Interviewer: The target is a Pseudomonas integrating conjugative element protein: MKRSWILLSGVLVVGSLSAFANPDTRAPFVYNEAALLPIRSLSLQPGQVQAKTVDLPGITALFLIGDDPLSLRWLQQRLPQLQNLGAVGLVVNVESAAALRDLRNLAPGVSLTPMVGDDFASRLGLSHYPVLITATAIEQ

The starting minibinder is: DDEDVEELISIVRSMLKTVSRLERIAYRLYRASNGGDDQIAQAIYIYLVVTRQLLILILKELKSAQ

In silico complex, binder last:
């Protein structure tokens, strides 16, 4: 059981890095963030997250949010903490460029990037956001 | 089977070193790019952060299989 998932996970990560390493196999890359939207993370939805202790030495403080009202309130409440930690934010469900811009306006000094979060969240047993992930804790 | 897991651990450690170097370079480029084009630099930096953290999680899972 665990061994099967570990081997599959290793293959997926290697495949992802290969895509980054071989840009010549694609049309000229023009990064257009709006063309990535909407971002949908099928396994994640707004909701409650129970705090728990973890042991993940070496990770950067990272948080997951969406464009829903719970995420907006959480971001406003937590902004000083997120700034102090140098945390980076993944916007794992966001409808539009306007919604993303509104989130960024609420979070000066904190990087927000739209990204499907399903694989990252599943490895931590997470199905809800907003959530902050540090080397020692997962908390809302 | 056990030899394959140890080889995967070794490979993931090597990838982690490389990605960590790339992340540090990308961070410097992102910080130097203040202004209108920083979305590309930010995206590259954040994707490398996420990649490094996935490798850390995978490495932990591989070690637990031994």
């Amino acid at each position: 059981m665990k061994r099967s998932w570990i081997l599959l996970s290793g293959v997926l990560v290697v495949g992802s890095l290969s895509a980054f390493a071989n840009p010549d196999t694609r049309a000229p890359f023009v990064y257009n963030e709006a063309a990535l939207l909407p971002i949908r993370s099928l396994s994640l939805q707004p909701g409650q997250v129970q705090a728990k202790t973890v042991d993940l030495p070496g990770i950067t403080a990272l948080f997951l949010i969406g464009d829903d009202p719970l995420s907006l309130r959480w971001l406003q409440q937590r902004l000083p903490q997120l700034q102090n930690l140098g945390a980076v934010g993944l916007v794992v469900n966001v409808e539009s460029a306007a919604a993303l811009r509104d989130l960024r306006n609420l979070a000066p000094g904190v990087s927000l990037t739209p990204m499907v979060g399903d694989d990252f969240a599943s490895r931590l047993g997470l199905s809800h956001y907003p959530v902050l992930i540090t080397a020692t804790a997962i908390e809302q | 089977d056990d030899e394959d897991v140890e080889e995967l651990i070794s490979i993931v450690r090597s990838m982690l070193k490389t990605v960590s170097r790339l992340e540090r370079i990308a961070y410097r480029l992102y910080r130097a790019s203040n202004g209108g084009d920083d979305q590309i630099a930010q995206a590259i930096y954040i994707y490398l952060v996420v990649t490094r953290q996935l490798l850390i999680l995978i490495l932990k899972e591989l070690k637990s299989a031994q």

Designer: Every structure and binding outcome here is computed rather than measured.

Interviewer: The first candidate is V19Y+R52L+L55Q+L57I. Binder V19, in helix 1, touches target L17. In helix 2, R52 hydrogen-bonds to target G58 and T60, L55 touches V13, and L57 meets L56, F120, R123 and L124. Does the modelled complex tighten or loosen?

Designer: It loosens sharply, leaving no reliable pose. Leucine cannot replace R52's hydrogen bonds, though any of the four substitutions could contribute.

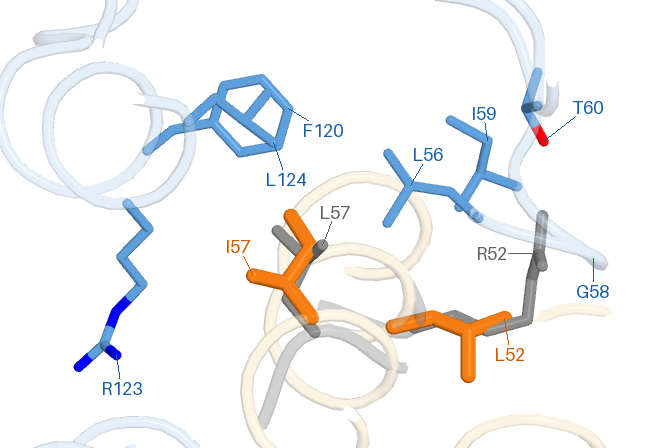
L57I and R52L near target G58, T60 and F120, with old side chains gray, new ones orange and target residues blue. In every panel, a dashed line is a polar contact in that particular model; the discussion ignores those that don't recur across predictions.

Interviewer: Binder L54, in helix 2, rests against target F120. Is weaker binding predicted with L54E?

Designer: Yes, it is predicted to be far weaker, with no dependable placement. A carboxylate is probably costly to bury against that aromatic ring.

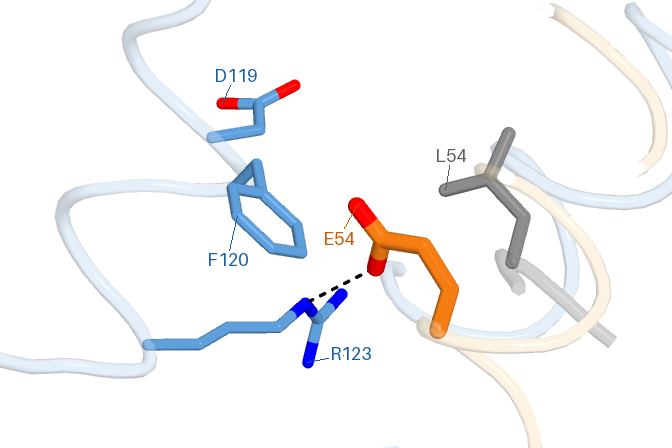
L54E beside target D119, F120 and R123.

Interviewer: Take Q42E+Y47A+R52K+K60A, all in helix 2. Q42 contacts target S111 and L112's backbone, Y47 touches F20, T113 and M115, R52 bonds to G58 and T60, and K60 to D55's backbone. Gain, loss or no change?

Designer: A predicted loss. E42 bonds to target S111 and K52 keeps arginine's partners, but neither alanine holds a contact. Removing those long side chains may be the cost.

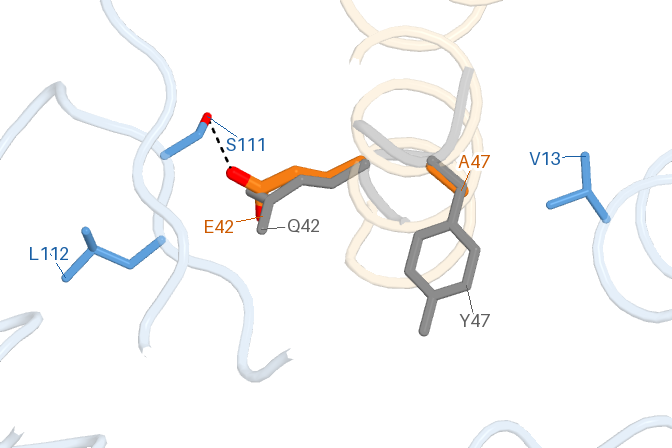
Q42E and Y47A with target V13, S111 and L112, the old binder overlaid on the new pose.

Interviewer: Consider T51N+R52K+Q53Y+I56L in helix 2. T51 touches target L17, R52 bonds to G58 and T60, Q53 contacts I59 and bonds to T60, and I56 touches I59. Would predicted binding stay the same?

Designer: Roughly, the prediction says, so the incumbent stays. The pose shifts, and Y53 reaches target L62, F120 and I133. However, N51 loses its contact, K52 bonds only to G58, and L56 merely grazes the target. Gains and losses may cancel.

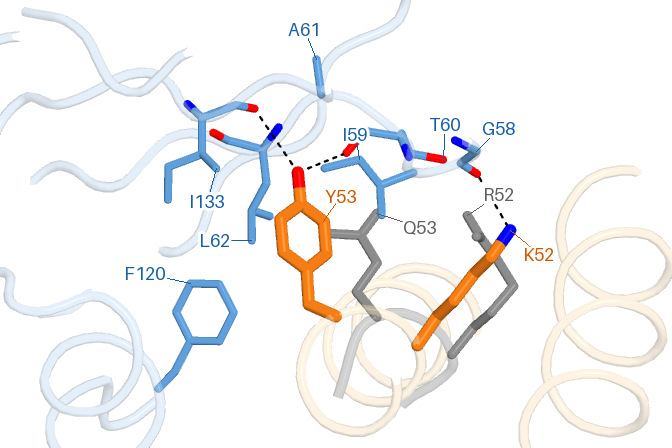
Q53Y and R52K among target G58, T60, L62, F120 and I133.

Interviewer: With Q42F+R52Y+L57N+K60Y, would the modelled binder hold more firmly? Q42, R52 and K60 hydrogen-bond to the target's backbone, while L57 sits against target L56, F120, R123 and L124.

Designer: No, much less firmly in the model, which finds no convincing pose. Aromatics replace three polar contacts and an amide enters a greasy patch; their effects cannot be separated.

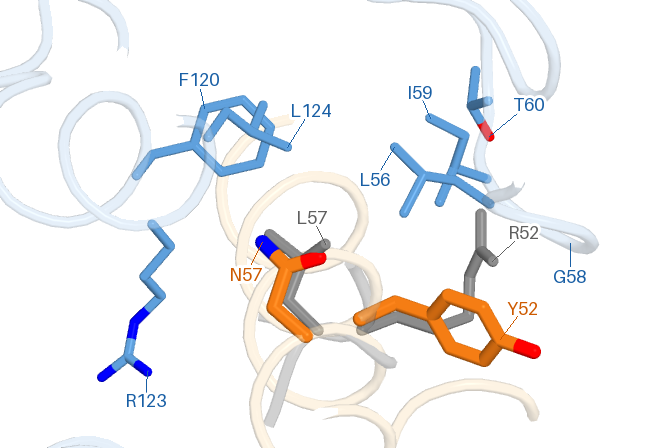
L57N and R52Y overlaid on the earlier pose, near target G58, T60, F120 and L124.

Interviewer: Binder Y45, in helix 2, only brushes target V88. Does Y45N tighten or loosen the modelled complex?

Designer: The predicted complex loosens. N45 makes no lasting contact, and binder Y30 and Q42 lose their hold around target S111. The ring may support neighboring interactions.

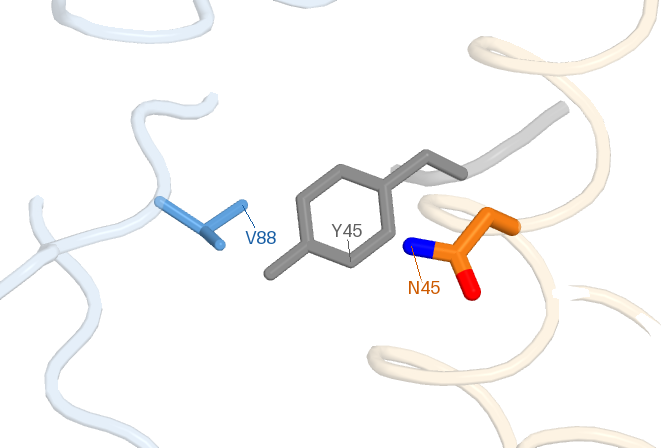
Y45N beside target V88.

Interviewer: Next is L8F+I46Y+K60L+E61S. L8, in helix 1, touches target L7. In helix 2, I46 meets target V88, S111 and T113, K60 bonds to D55, and E61 touches I6 and salt-bridges R123. Is weaker binding expected?

Designer: Yes, much weaker is expected, and the placement becomes uncertain. Tyrosine may crowd the target's strands, but two polar interactions are also removed.

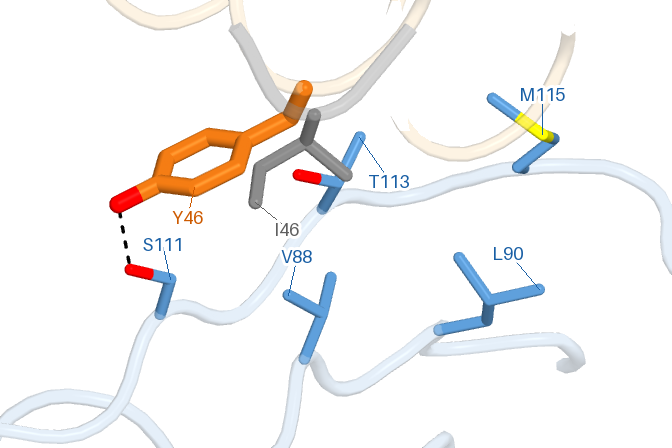
I46Y with target V88, L90, S111, T113 and M115.

Interviewer: Say we make I56V, where the binder's isoleucine lies against target I59. Gain, loss or no change?

Designer: A loss, as modelled. Valine, one carbon shorter, scarcely reaches I59, which suggests thinner hydrophobic packing against this loop.

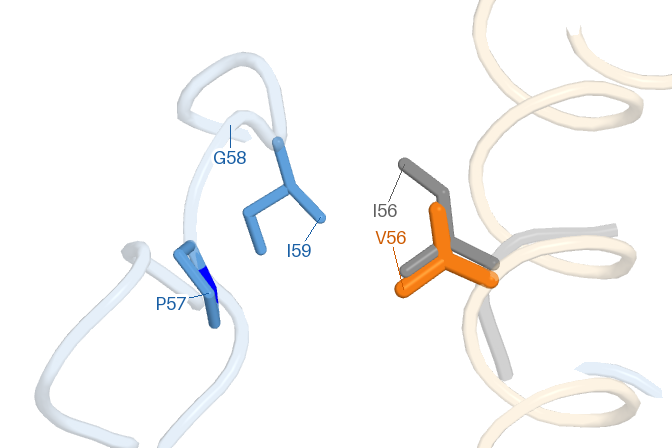
I56V beside target P57, G58 and I59.

Interviewer: Binder Q53 touches target I59 and hydrogen-bonds to T60's backbone and side chain. With only Q53N, would computed binding stay the same?

Designer: No, predicted binding increases, making this the incumbent. N53 keeps I59 and the backbone bond but drops the other T60 contacts. That doesn't explain the gain; perhaps the shorter amide pays less to be held still.

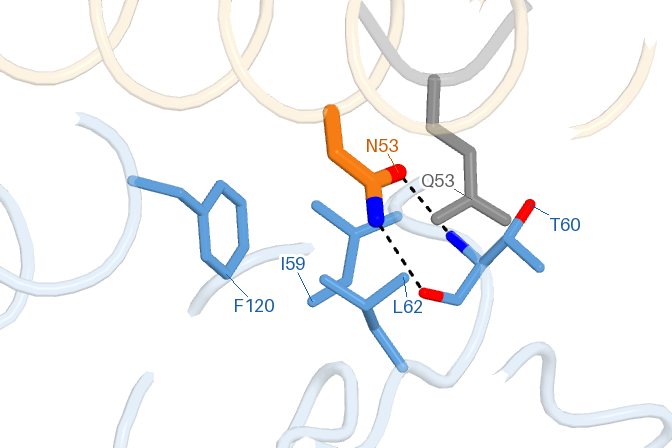
Q53N with target I59, T60, L62 and F120.

Interviewer: Binder I56 now touches target G58 and I59. Is I56E expected to hold more firmly?

Designer: No, the predicted hold is far weaker, with no trustworthy pose. Charge seems to suit this nonpolar contact much less than a shortened hydrocarbon does.

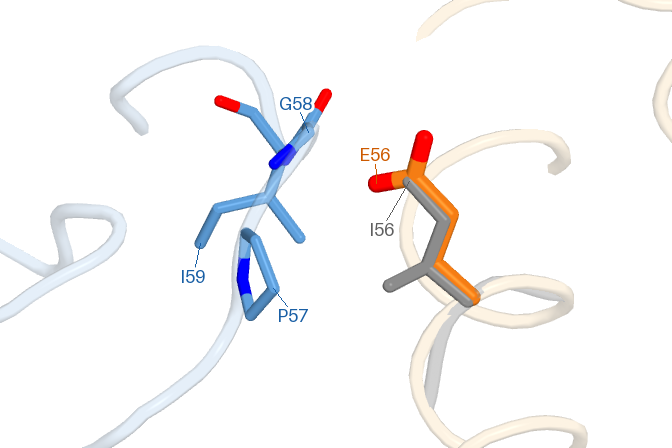
I56E overlaid on the earlier pose, near target P57, G58 and I59.

Interviewer: Try Q39E+Q42E+Y47I+I56V in helix 2. Q39 touches target Y31, Q42 contacts S111 and L112, Y47 touches M115, and I56 meets G58 and I59. Is the modelled complex tighter or looser?

Designer: Neither in the model, so the incumbent stands. E39 keeps target Y31 but nears the like-charged E33, E42 bonds to S111, and I47 skims M115. V56 packs against I59 this time, so valine's cost may depend on its surroundings.

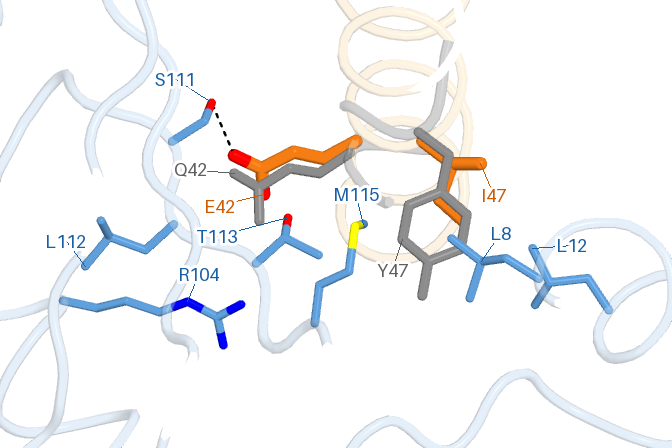
Y47I and Q42E near target S111, L112, T113 and M115.

Interviewer: What about L8M+R52E+I58V+E61L? L8 has no steady partner, R52 bonds to target G58 and T60, and helix 2's I58 and E61 meet target R123 through packing and a salt bridge, respectively. Is this candidate predicted to bind less well than the incumbent?

Designer: Yes, far weaker binding is predicted, without a credible pose. Glutamate cannot donate arginine's hydrogen bonds, and leucine cannot form the salt bridge, though neither substitution is isolated.

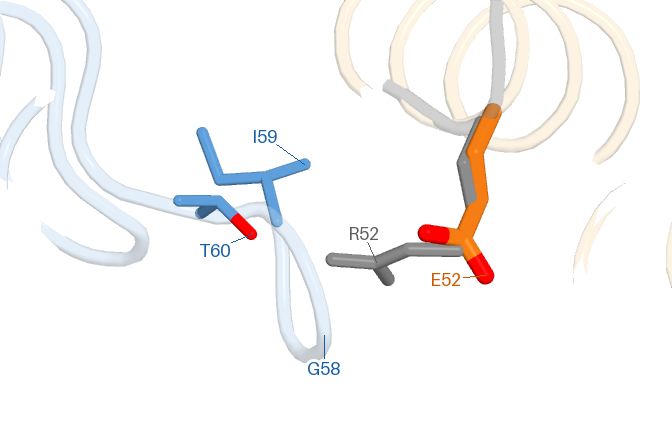
R52E beside target G58, I59 and T60.

Interviewer: Binder Y30, in helix 1, hydrogen-bonds to target S111. Is Y30E a gain, a loss or no change?

Designer: No real change is predicted, and it isn't kept. Glutamate also bonds to S111, suggesting that a polar tip can serve without the ring.

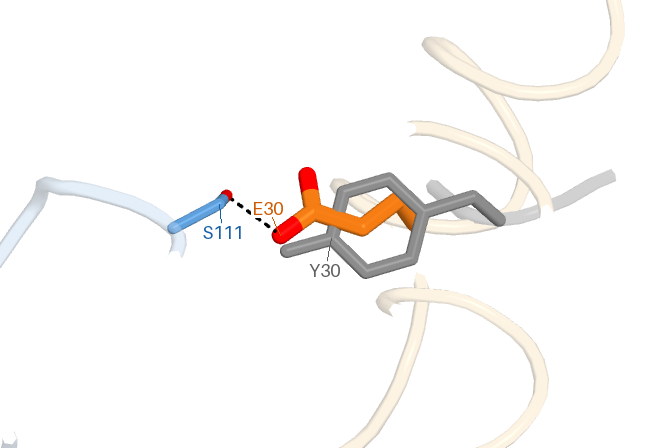
Y30E beside target S111.

Interviewer: Binder K60 bonds to target D55's backbone and touches L56. With K60N alone, would predicted binding stay the same?

Designer: Yes, about the same in the model, so lysine stays. N60 only grazes both partners, while binder V49 picks up target V88. Lysine's bond appears dispensable.

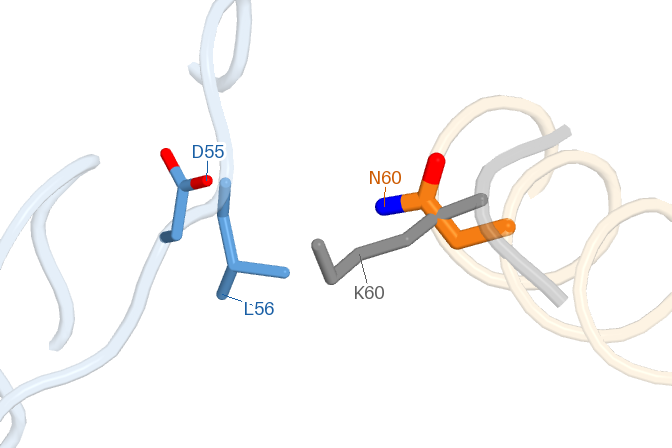
K60N near target D55 and L56.

Interviewer: Binder I58 packs against target R123. Is I58K expected to hold more firmly?

Designer: Yes, the predicted hold is firmer, and it becomes the incumbent. K58 just brushes target I6. Binder Y45 and V49 pack against target V88 and K60 salt-bridges D55, while the L57 contact with target F120 and the E61 bridge to R123 disappear. The benefit may come indirectly, from the helix reseating.

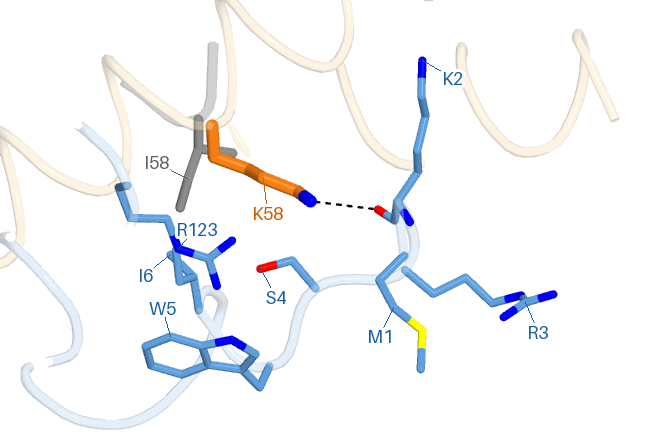
I58K with target residues M1 through I6 and R123.

Interviewer: Consider I40Y+L48H+R52K+K60H in helix 2. I40 touches target F29 and Y31, L48 grazes L17, R52 bonds to G58 and T60, and K60 engages D55 and L56. Does the computed complex tighten or loosen?

Designer: The modelled complex tightens, and all four are kept. Y40 lies against target F29 and Y31, H48 reaches F20, K52 preserves both bonds, and H60 retains only L56. Binder E23 gains a bond to target T60, while A43 loses Y31. Ring-to-ring packing may help, but no single substitution can claim the credit.

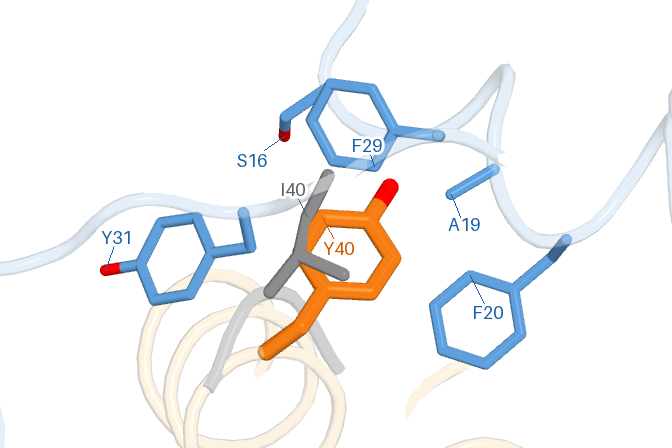
I40Y among target S16, A19, F20, F29 and Y31.

Interviewer: Which design is best overall?

Designer: The one carrying I40Y+L48H+R52K+Q53N+I58K+K60H, with a confidently modelled interface and far better predicted binding than the start: DDEDVEELISIVRSMLKTVSRLERIAYRLYRASNGGDDQYAQAIYIYHVVTKNLLILKLHELKSAQ

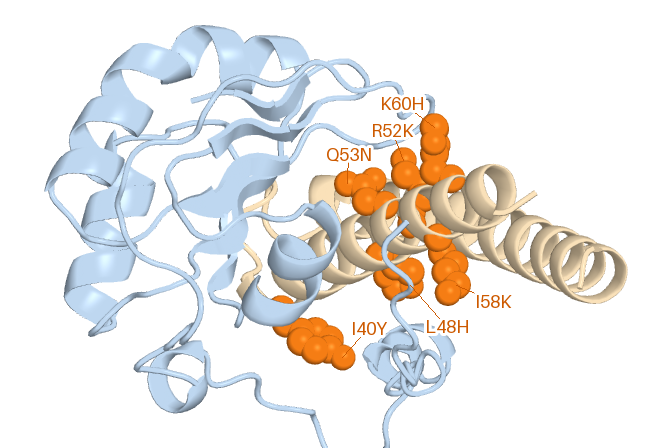
The final complex, with the target pale blue, the binder pale orange and the side chains that differ from the start as orange spheres.

Interviewer: What does this target want from a binder?

Designer: The predictions favor a largely hydrophobic face on helix 2. Binder I46, V49 and V50 cover the target's strands around V88 and L90, supported by Y45. L54 meets target F120, I56 meets I59, and L57 meets L56 and L124. Rings at binder 40 and 48 face target F29, Y31 and F20, though their support comes only from a combined change.

Along the target's G58 to T60 loop, the models favor hydrogen-bond donors: arginine or lysine at binder 52 and a short amide at 53. Polar groups at binder 30 and 42 suit the area around target S111. Binder 58 does better with lysine than isoleucine, and 60 tolerates some variation.

They argue most clearly against glutamate at binder 54 or 56, and also against trading Y45 for asparagine or shortening I56 on its own. Every candidate without a positive side chain at 52 fares much worse in the models, although each carries other substitutions too.